Client: The target is an AlpA family phage regulatory protein from Methylococcaceae: MKQFFPSTIQFRKLPDVKESTGDSRTTHYRKIQDGLMTRPVSRGGGRVAWPGYEIDAINRARVSGFRDEAIKDLVTKLHELRSLETWA

The starting nanobody, numbered sequentially along its chain, is: QVQLVESGGGLVRTGGSLRLSCAASGSNSHIFGAKWYRQAPGLQREWIATINIVSRTRYASSVEGRFTGSRENEETVYLYLNNLEPEDTAVYYCEVELLLSEETYWGQGTQVTVSS

Structure prediction before any mutation:
Amino acid sequence: MKQFFPSTIQFRKLPDVKESTGDSRTTHYRKIQDGLMTRPVSRGGGRVAWPGYEIDAINRARVSGFRDEAIKDLVTKLHELRSLETWA
Amino acid sequence: QVQLVESGGGLVRTGGSLRLSCAASGSNSHIFGAKWYRQAPGLQREWIATINIVSRTRYASSVEGRFTGSRENEETVYLYLNNLEPEDTAVYYCEVELLLSEETYWGQGTQVTVSS
């Protein structure tokens, strides 16, 4: 199976994530607690970021009308993909 | 239990259009991605499109520019078939991967027939 996008991972820090989602900081972290957003990745020194493709996938799902139950399932899948070698 | 149903096939004239639907139902019916295939009589099954939430849709060269994949919601994907030609006549299938399973599921297929 050919490996398809994402072929690279670009990290987004919180300001860029907020710009991408339109959510406040408080809303963003509440969504993480509720399973509606992926957990951040540590960048060391207490700094965190999110893989950009995860933010984009969640945005695409919401544009497609995914309800919150499906968003939670997507977040579970996205966390699993972080450890898998094969994509697509 | 998961059920997968393709629909939207039919008889159209050359140059016509159809919208195929692939819908999942059951206890685990949220779709991560789908692959569309077709099989004409006497030929091998041919991959034609791949749709998933983490990457852009990809197409076989034989249909690129004419067919468009999209998502309707968490349980349904579409394949829009445009500018149909007699050579597009086939049974069309979707193979679906769900969000909470790594296994894939197939439907029974939907017949597309393009007349000259």

Consultant: Nothing here is measured; the structures and outcomes alike are computed predictions.

Client: With Phe32Leu + Arg56Leu + Leu100Asp in the nanobody, is binding tightened or loosened?

Consultant: Greatly loosened, by the look of the prediction. In the starting design, Phe32 in CDR1 rests against target Lys77 and Leu81, Leu100 in CDR3 meets target Asp73 and Thr76, and Arg56 in CDR2 has no lasting contact. The variant cannot be placed reliably. Aspartate may repel target Asp73, but the three effects cannot be separated.

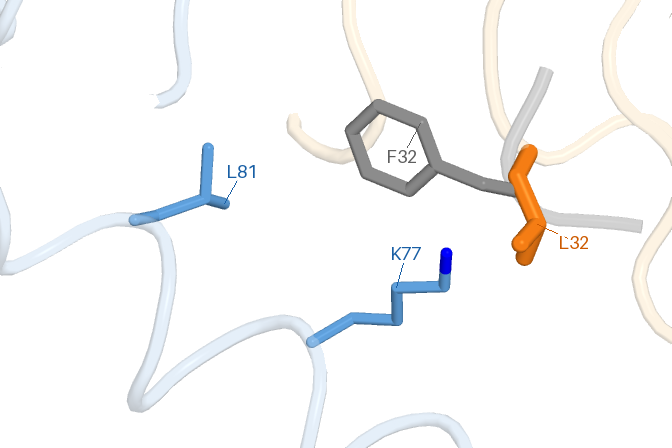
Phe32Leu beside target Lys77 and Leu81, with the old side chain gray, the new one orange and target residues blue. Only one of the repeated predictions is pictured each time, with dashes for its possible hydrogen bonds; only those that persist from model to model count as bonds in the text.

Client: Compare the Leu100Gly variant with the incumbent, still the starting design: which binds more tightly?

Consultant: The incumbent is predicted to, by far. Glycine removes the side chain touching target Asp73 and Thr76, and no dependable binding arrangement emerges. Lost packing or a floppier CDR3 could be responsible.

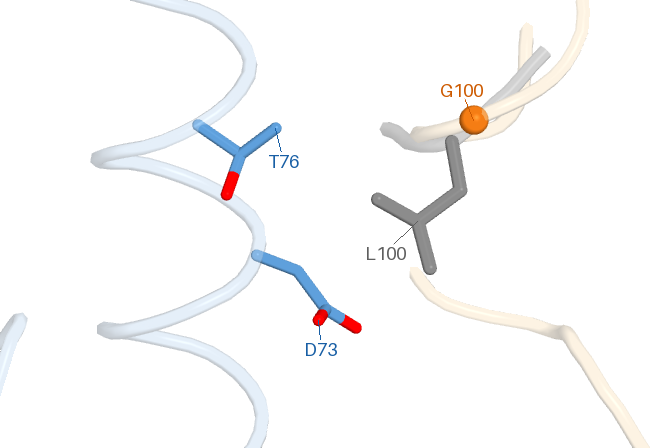
Leu100Gly, overlaid on the earlier pose, with target Asp73 and Thr76.

Client: Would Ile53Leu + Ser55Leu + Arg56Pro, all in CDR2, likely compromise the binder's hold?

Consultant: Unlikely; the hold is predicted to tighten, and this becomes the incumbent. Leu53 keeps the backbone hydrogen bond to target Arg60 and the packing against Arg60, Ala61 and Leu74, while trading Ala57 for Phe66. Where Ser55 only grazed target Arg60, Leu55 lies against target Phe4 and Pro6. Pro56 makes no stable contact. Binder Val54 also reaches target Pro6, and binder Asn73 gains a hydrogen bond between its backbone and that of target Ser64. Covering more nonpolar surface plausibly helps, though no single substitution can take the credit.

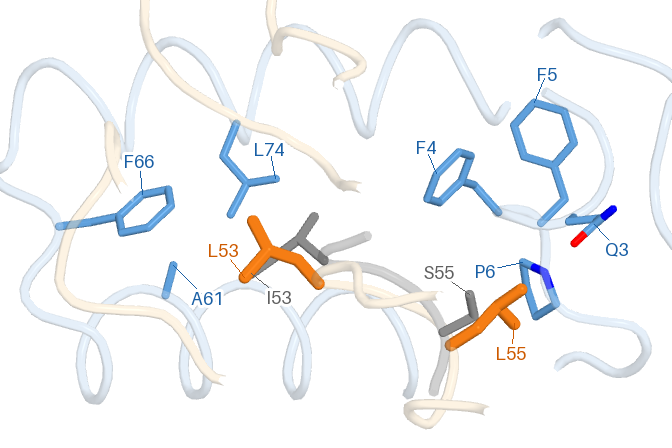
Ile53Leu and Ser55Leu with target Phe4, Pro6, Ala61, Phe66 and Leu74.

Client: Does Phe32Val + Thr50Met + Leu53Val tighten or loosen binding?

Consultant: It loosens predicted binding sharply. Val32 meets target Phe66 instead of Lys77. Val53 keeps its backbone hydrogen bond but loses its packing, and binder His30 loses its hydrogen bond to target Asp73. A new contact between Met50 in CDR2 and target Phe4 apparently cannot compensate.

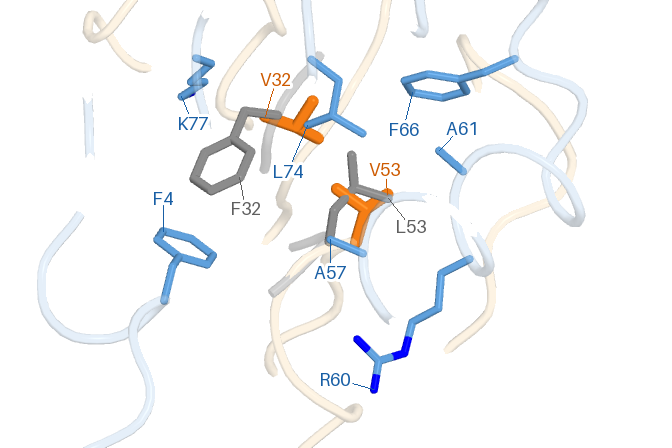
Leu53Val and Phe32Val with target Arg60, Phe66, Leu74 and Lys77.

Client: Which binds more tightly, the Phe32Thr + Leu99Arg + Leu100Val variant or the incumbent?

Consultant: The incumbent, by a wide computed margin. Its Leu99 in CDR3 nestles against target Asp73, Leu74 and Lys77, with binder Phe32 and Leu100 on the same helix. The variant has no trustworthy placement, perhaps because it shrinks two nonpolar side chains and puts a positive charge near target Lys77.

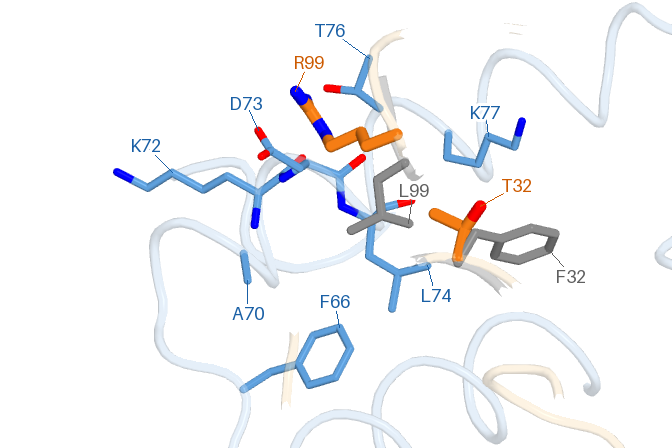
Leu99Arg and Phe32Thr, overlaid on the earlier pose, with target Asp73, Leu74 and Lys77.

Client: Would Leu99Ala likely compromise the hold?

Consultant: Yes, severely, according to the prediction. Alanine still touches target Asp73 but no longer reaches Leu74 or Lys77. Binder Phe32 picks up target Leu74 and Leu81, yet that seems a poor replacement for leucine's reach.

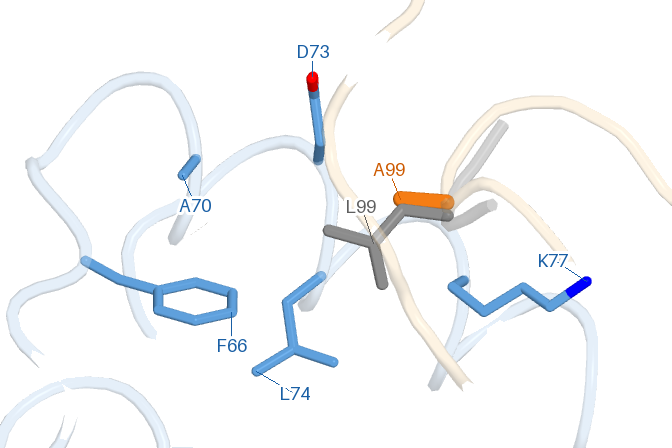
Leu99Ala with target Asp73, Leu74 and Lys77.

Client: With Phe32Tyr + Leu53Val + Leu55Gly, is binding tightened or loosened?

Consultant: Loosened, as modelled. Tyr32 stays against target Lys77, but Val53 retains only target Leu74 as a packing partner, and Gly55 gives up target Phe4 and Pro6. The smaller CDR2 residues are the likelier cause, though neither is tried alone.

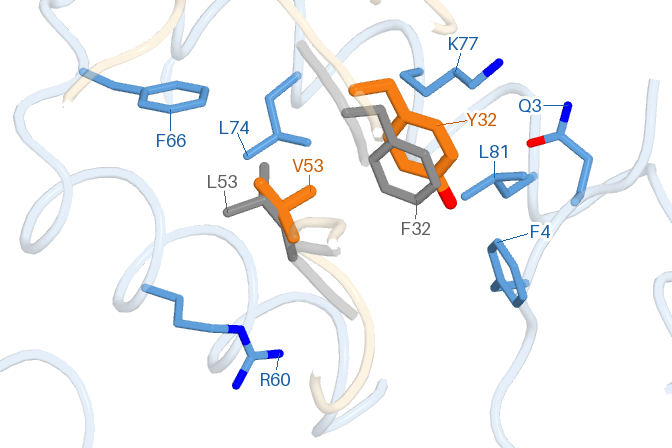
Leu53Val and Phe32Tyr with target Arg60, Phe66, Leu74 and Lys77.

Client: Compare the Ser101Gly variant with the incumbent: which binds more tightly?

Consultant: Neither; they are predicted to be about equivalent, so the incumbent stays. Either residue at this CDR3 position merely brushes target Lys77. Some contacts elsewhere drop out, including the salt bridge from binder Glu74 to target Arg67, without evident cost.

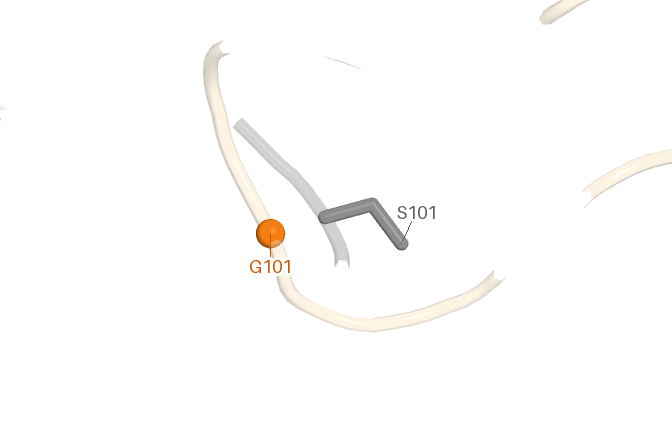
Ser101Gly, with no target residue near enough to draw.

Client: Is Glu97Val likely to compromise the hold?

Consultant: Yes, the hold is expected to weaken. Glu97 in CDR3 forms a salt bridge with target Lys77 and touches target Phe4; valine keeps only the latter contact. Binder Ser101 gains a backbone hydrogen bond to that lysine, but the charge pairing appears to be worth more.

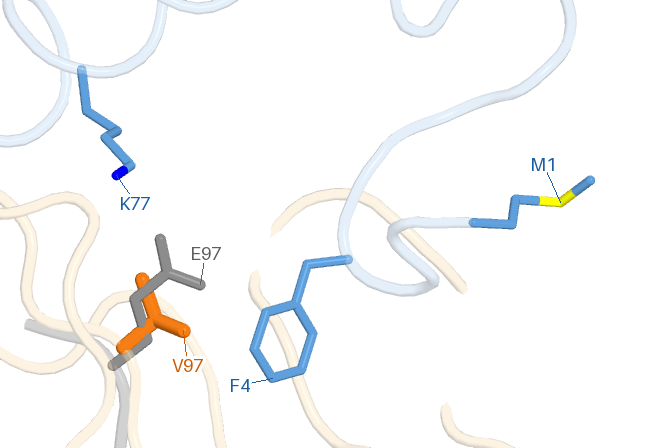
Glu97Val with target Met1, Phe4 and Lys77.

Client: Does Ile31Ala + Thr50Leu + Asn52Lys tighten or loosen binding?

Consultant: Predicted binding is much looser. Direct contacts hardly explain it: binder position 31 skims target Phe66 either way, and positions 50 and 52 hold no persistent contact. Binder Val54 loses target Pro6 and binder Asn73 loses its bond to target Ser64, so the loops may shift.

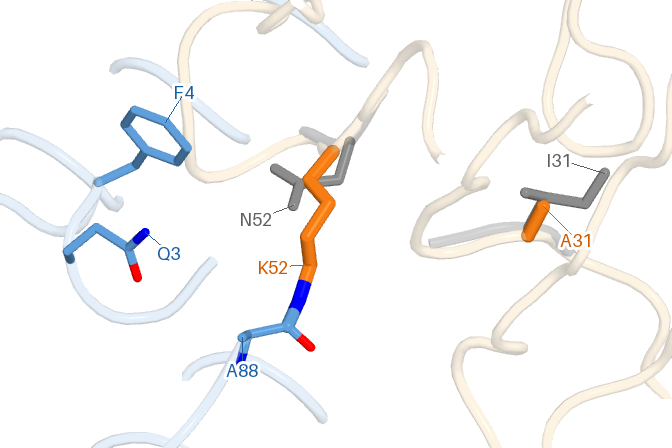
Asn52Lys and Ile31Ala with target Gln3, Phe4 and Ala88.

Client: Between the Phe32Lys + Lys35Met + Leu99Ala variant and the incumbent, which binds more tightly?

Consultant: The prediction strongly favors the incumbent. The variant finds no convincing position on the target. Leu99Ala is already costly alone, and Lys32 could add repulsion from target Lys77. Binder Lys35 has no regular contact to lose.

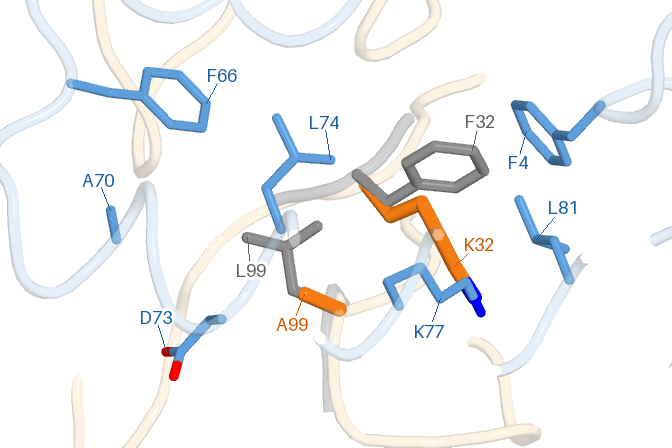
Leu99Ala and Phe32Lys, overlaid on the earlier pose, with target Asp73, Leu74, Lys77 and Leu81.

Client: Would Leu55Met likely compromise the hold?

Consultant: Unlikely; the modelled hold stays about the same, and leucine is kept. Methionine covers target Phe4 and Pro6 as before and adds Phe5, while binder Val54 loses target Pro6. Either sizeable nonpolar side chain seems to suit this patch.

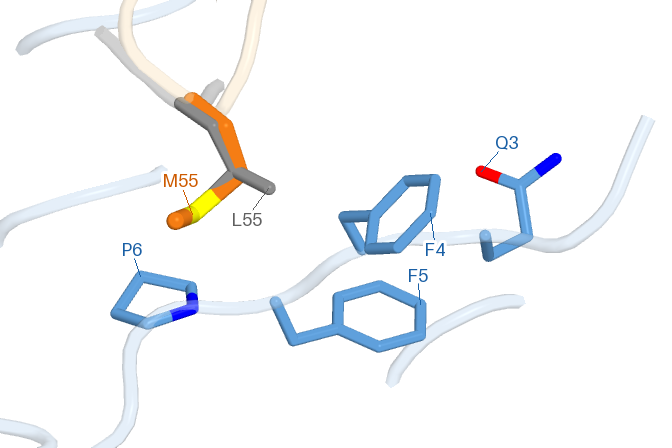
Leu55Met with target Gln3, Phe4, Phe5 and Pro6.

Client: With Asn52Asp, is binding tightened or loosened?

Consultant: Seemingly neither, in the prediction, so the incumbent stands. Neither residue engages the target consistently, which may be why the charge is tolerated. The bond from binder Asn73 to target Ser64 disappears here too, suggesting that it is dispensable.

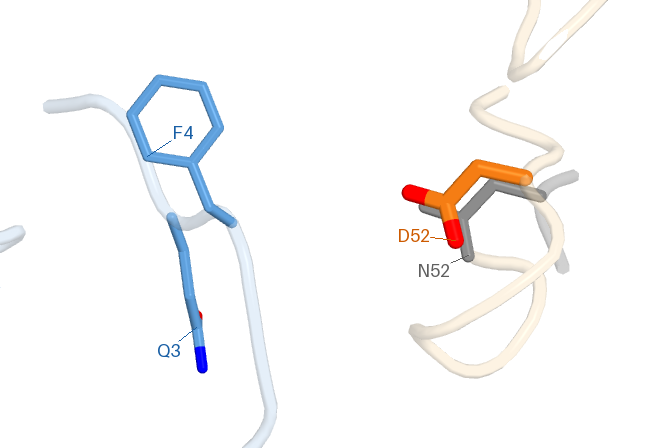
Asn52Asp with target Gln3 and Phe4.

Client: Compare the Phe32Ser variant with the incumbent: which binds more tightly?

Consultant: The incumbent, by a large predicted margin. The phenylalanine ring lies against target Lys77, whereas serine keeps no steady contact, and binder Leu53 stops packing against target Arg60. A broad ring probably covers lysine's long hydrocarbon stem in a way a small polar group cannot.

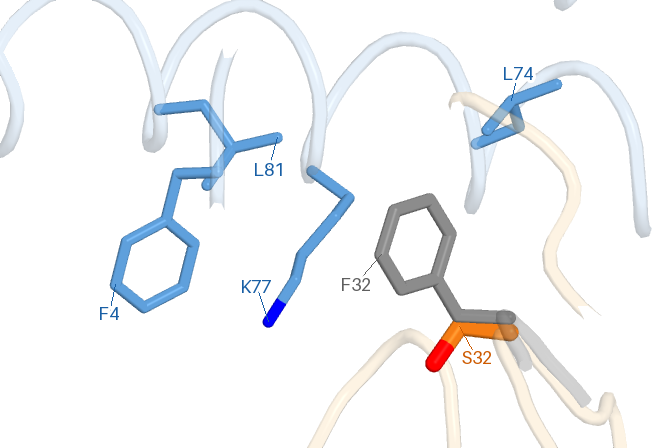
Phe32Ser with target Phe4, Leu74, Lys77 and Leu81.

Client: Is Leu99Phe likely to compromise the hold?

Consultant: Yes, a weaker hold is predicted. Phenylalanine keeps target Asp73, Leu74 and Lys77 and adds Phe66, so the contacts alone don't explain the decline. Since alanine also fares badly, the site may prefer leucine's particular size and shape.

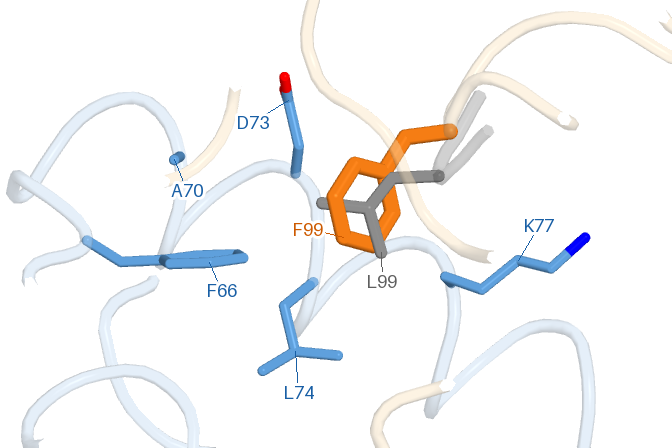
Leu99Phe with target Phe66, Asp73, Leu74 and Lys77.

Client: With Phe32Tyr alone, is binding tightened or loosened?

Consultant: Tightened, going by the prediction, and this becomes the incumbent. The ring still rests on target Lys77, while binder Val54 moves from target Pro6 to Phe5. No hydrogen bond appears for the new hydroxyl, so the reason for the gain is unclear. It does suggest that the earlier variant containing Tyr32 suffers from its CDR2 substitutions.

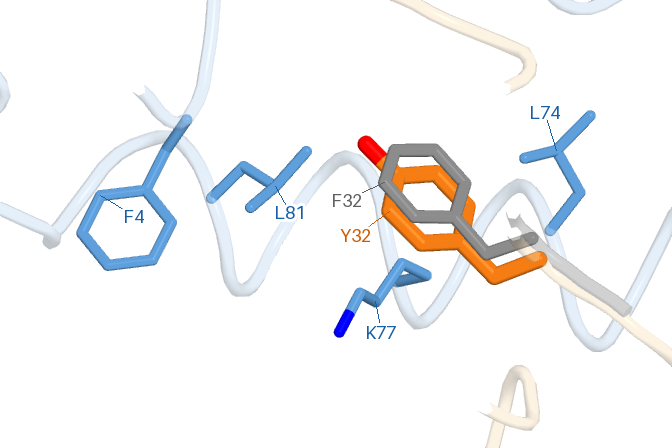
Phe32Tyr with target Phe4, Leu74, Lys77 and Leu81.

Client: Which binds more tightly, the Ile31Asp + Leu53Met + Leu99Trp variant or the new incumbent?

Consultant: The incumbent is expected to, by a long way. The variant yields no reliable complex. It replaces both leucines that touch target Leu74 and puts a charge near target Phe66. Tryptophan may be too bulky, but its share of the loss is unknown.

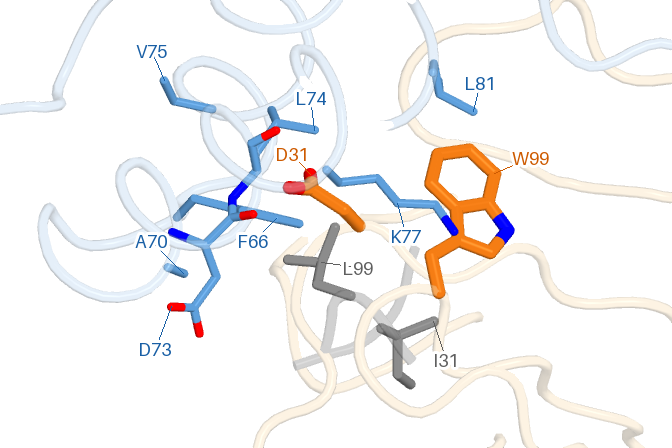
Leu99Trp and Ile31Asp, overlaid on the earlier pose, with target Phe66, Asp73, Leu74 and Lys77.

Client: Would Tyr32Phe + Thr57Pro + Leu100Gly likely compromise the hold?

Consultant: Yes, the computed hold is far weaker. Phe32 still meets target Lys77 but undoes a favorable substitution, binder position 57 has no stable contact either way, and Gly100 loses target Asp73. That fits the damage from Leu100Gly alone, although proline may contribute.

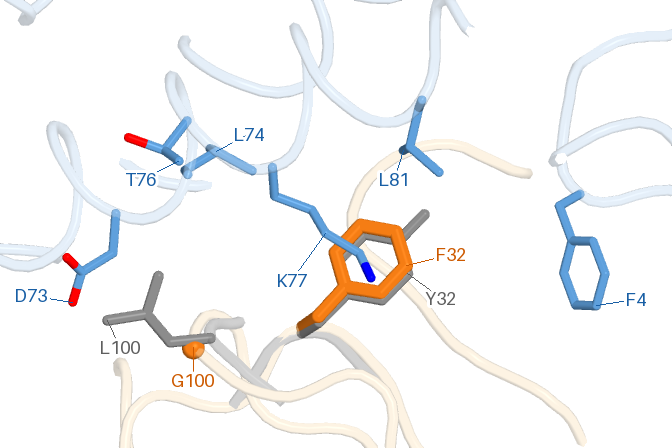
Tyr32Phe and Leu100Gly with target Asp73, Thr76 and Lys77.

Client: Which design is best overall?

Consultant: The one carrying Phe32Tyr + Ile53Leu + Ser55Leu + Arg56Pro. It is predicted to bind far better than the start, with moderate confidence in the modelled interface. Its sequence is: QVQLVESGGGLVRTGGSLRLSCAASGSNSHIYGAKWYRQAPGLQREWIATINLVLPTRYASSVEGRFTGSRENEETVYLYLNNLEPEDTAVYYCEVELLLSEETYWGQGTQVTVSS

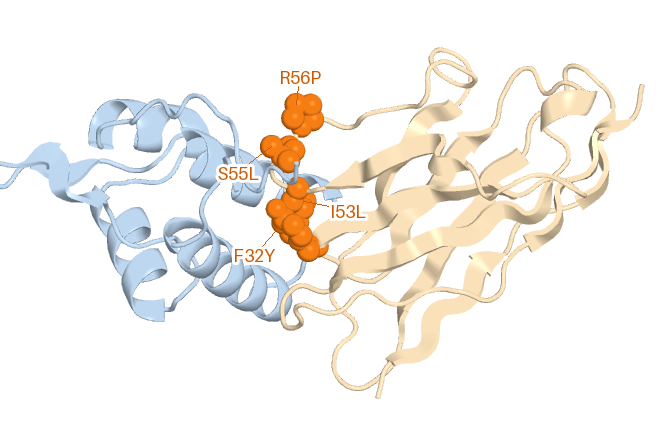
The final complex, with the target pale blue, the binder pale orange and side chains that differ from the start as orange spheres.

Client: What does this target want from a binder?

Consultant: Along the target helix bearing Asp73, Leu74 and Lys77, the predictions favor an aromatic ring at binder position 32, preferably tyrosine, leucines at 99 and 100, and Glu97 to pair with the lysine. In CDR2 they favor Leu53 against target Arg60, Ala61, Phe66 and Leu74, and leucine or methionine at 55 against the target's nonpolar stretch from Phe4 to Pro6, although the gain there comes from combined substitutions.

Binder His30 hydrogen-bonds to target Asp73, and framework Arg71 and Glu74 contact the target loop around Phe66, but their importance is untested. Binder positions 52 and 101 tolerate aspartate and glycine respectively. The predictions argue against shrinking 32, 99 or 100, putting a large ring at 99, or removing the charge at 97. Valine at 53 and charges at 32, 99 or 100 also look unfavorable, though they appear only in combinations.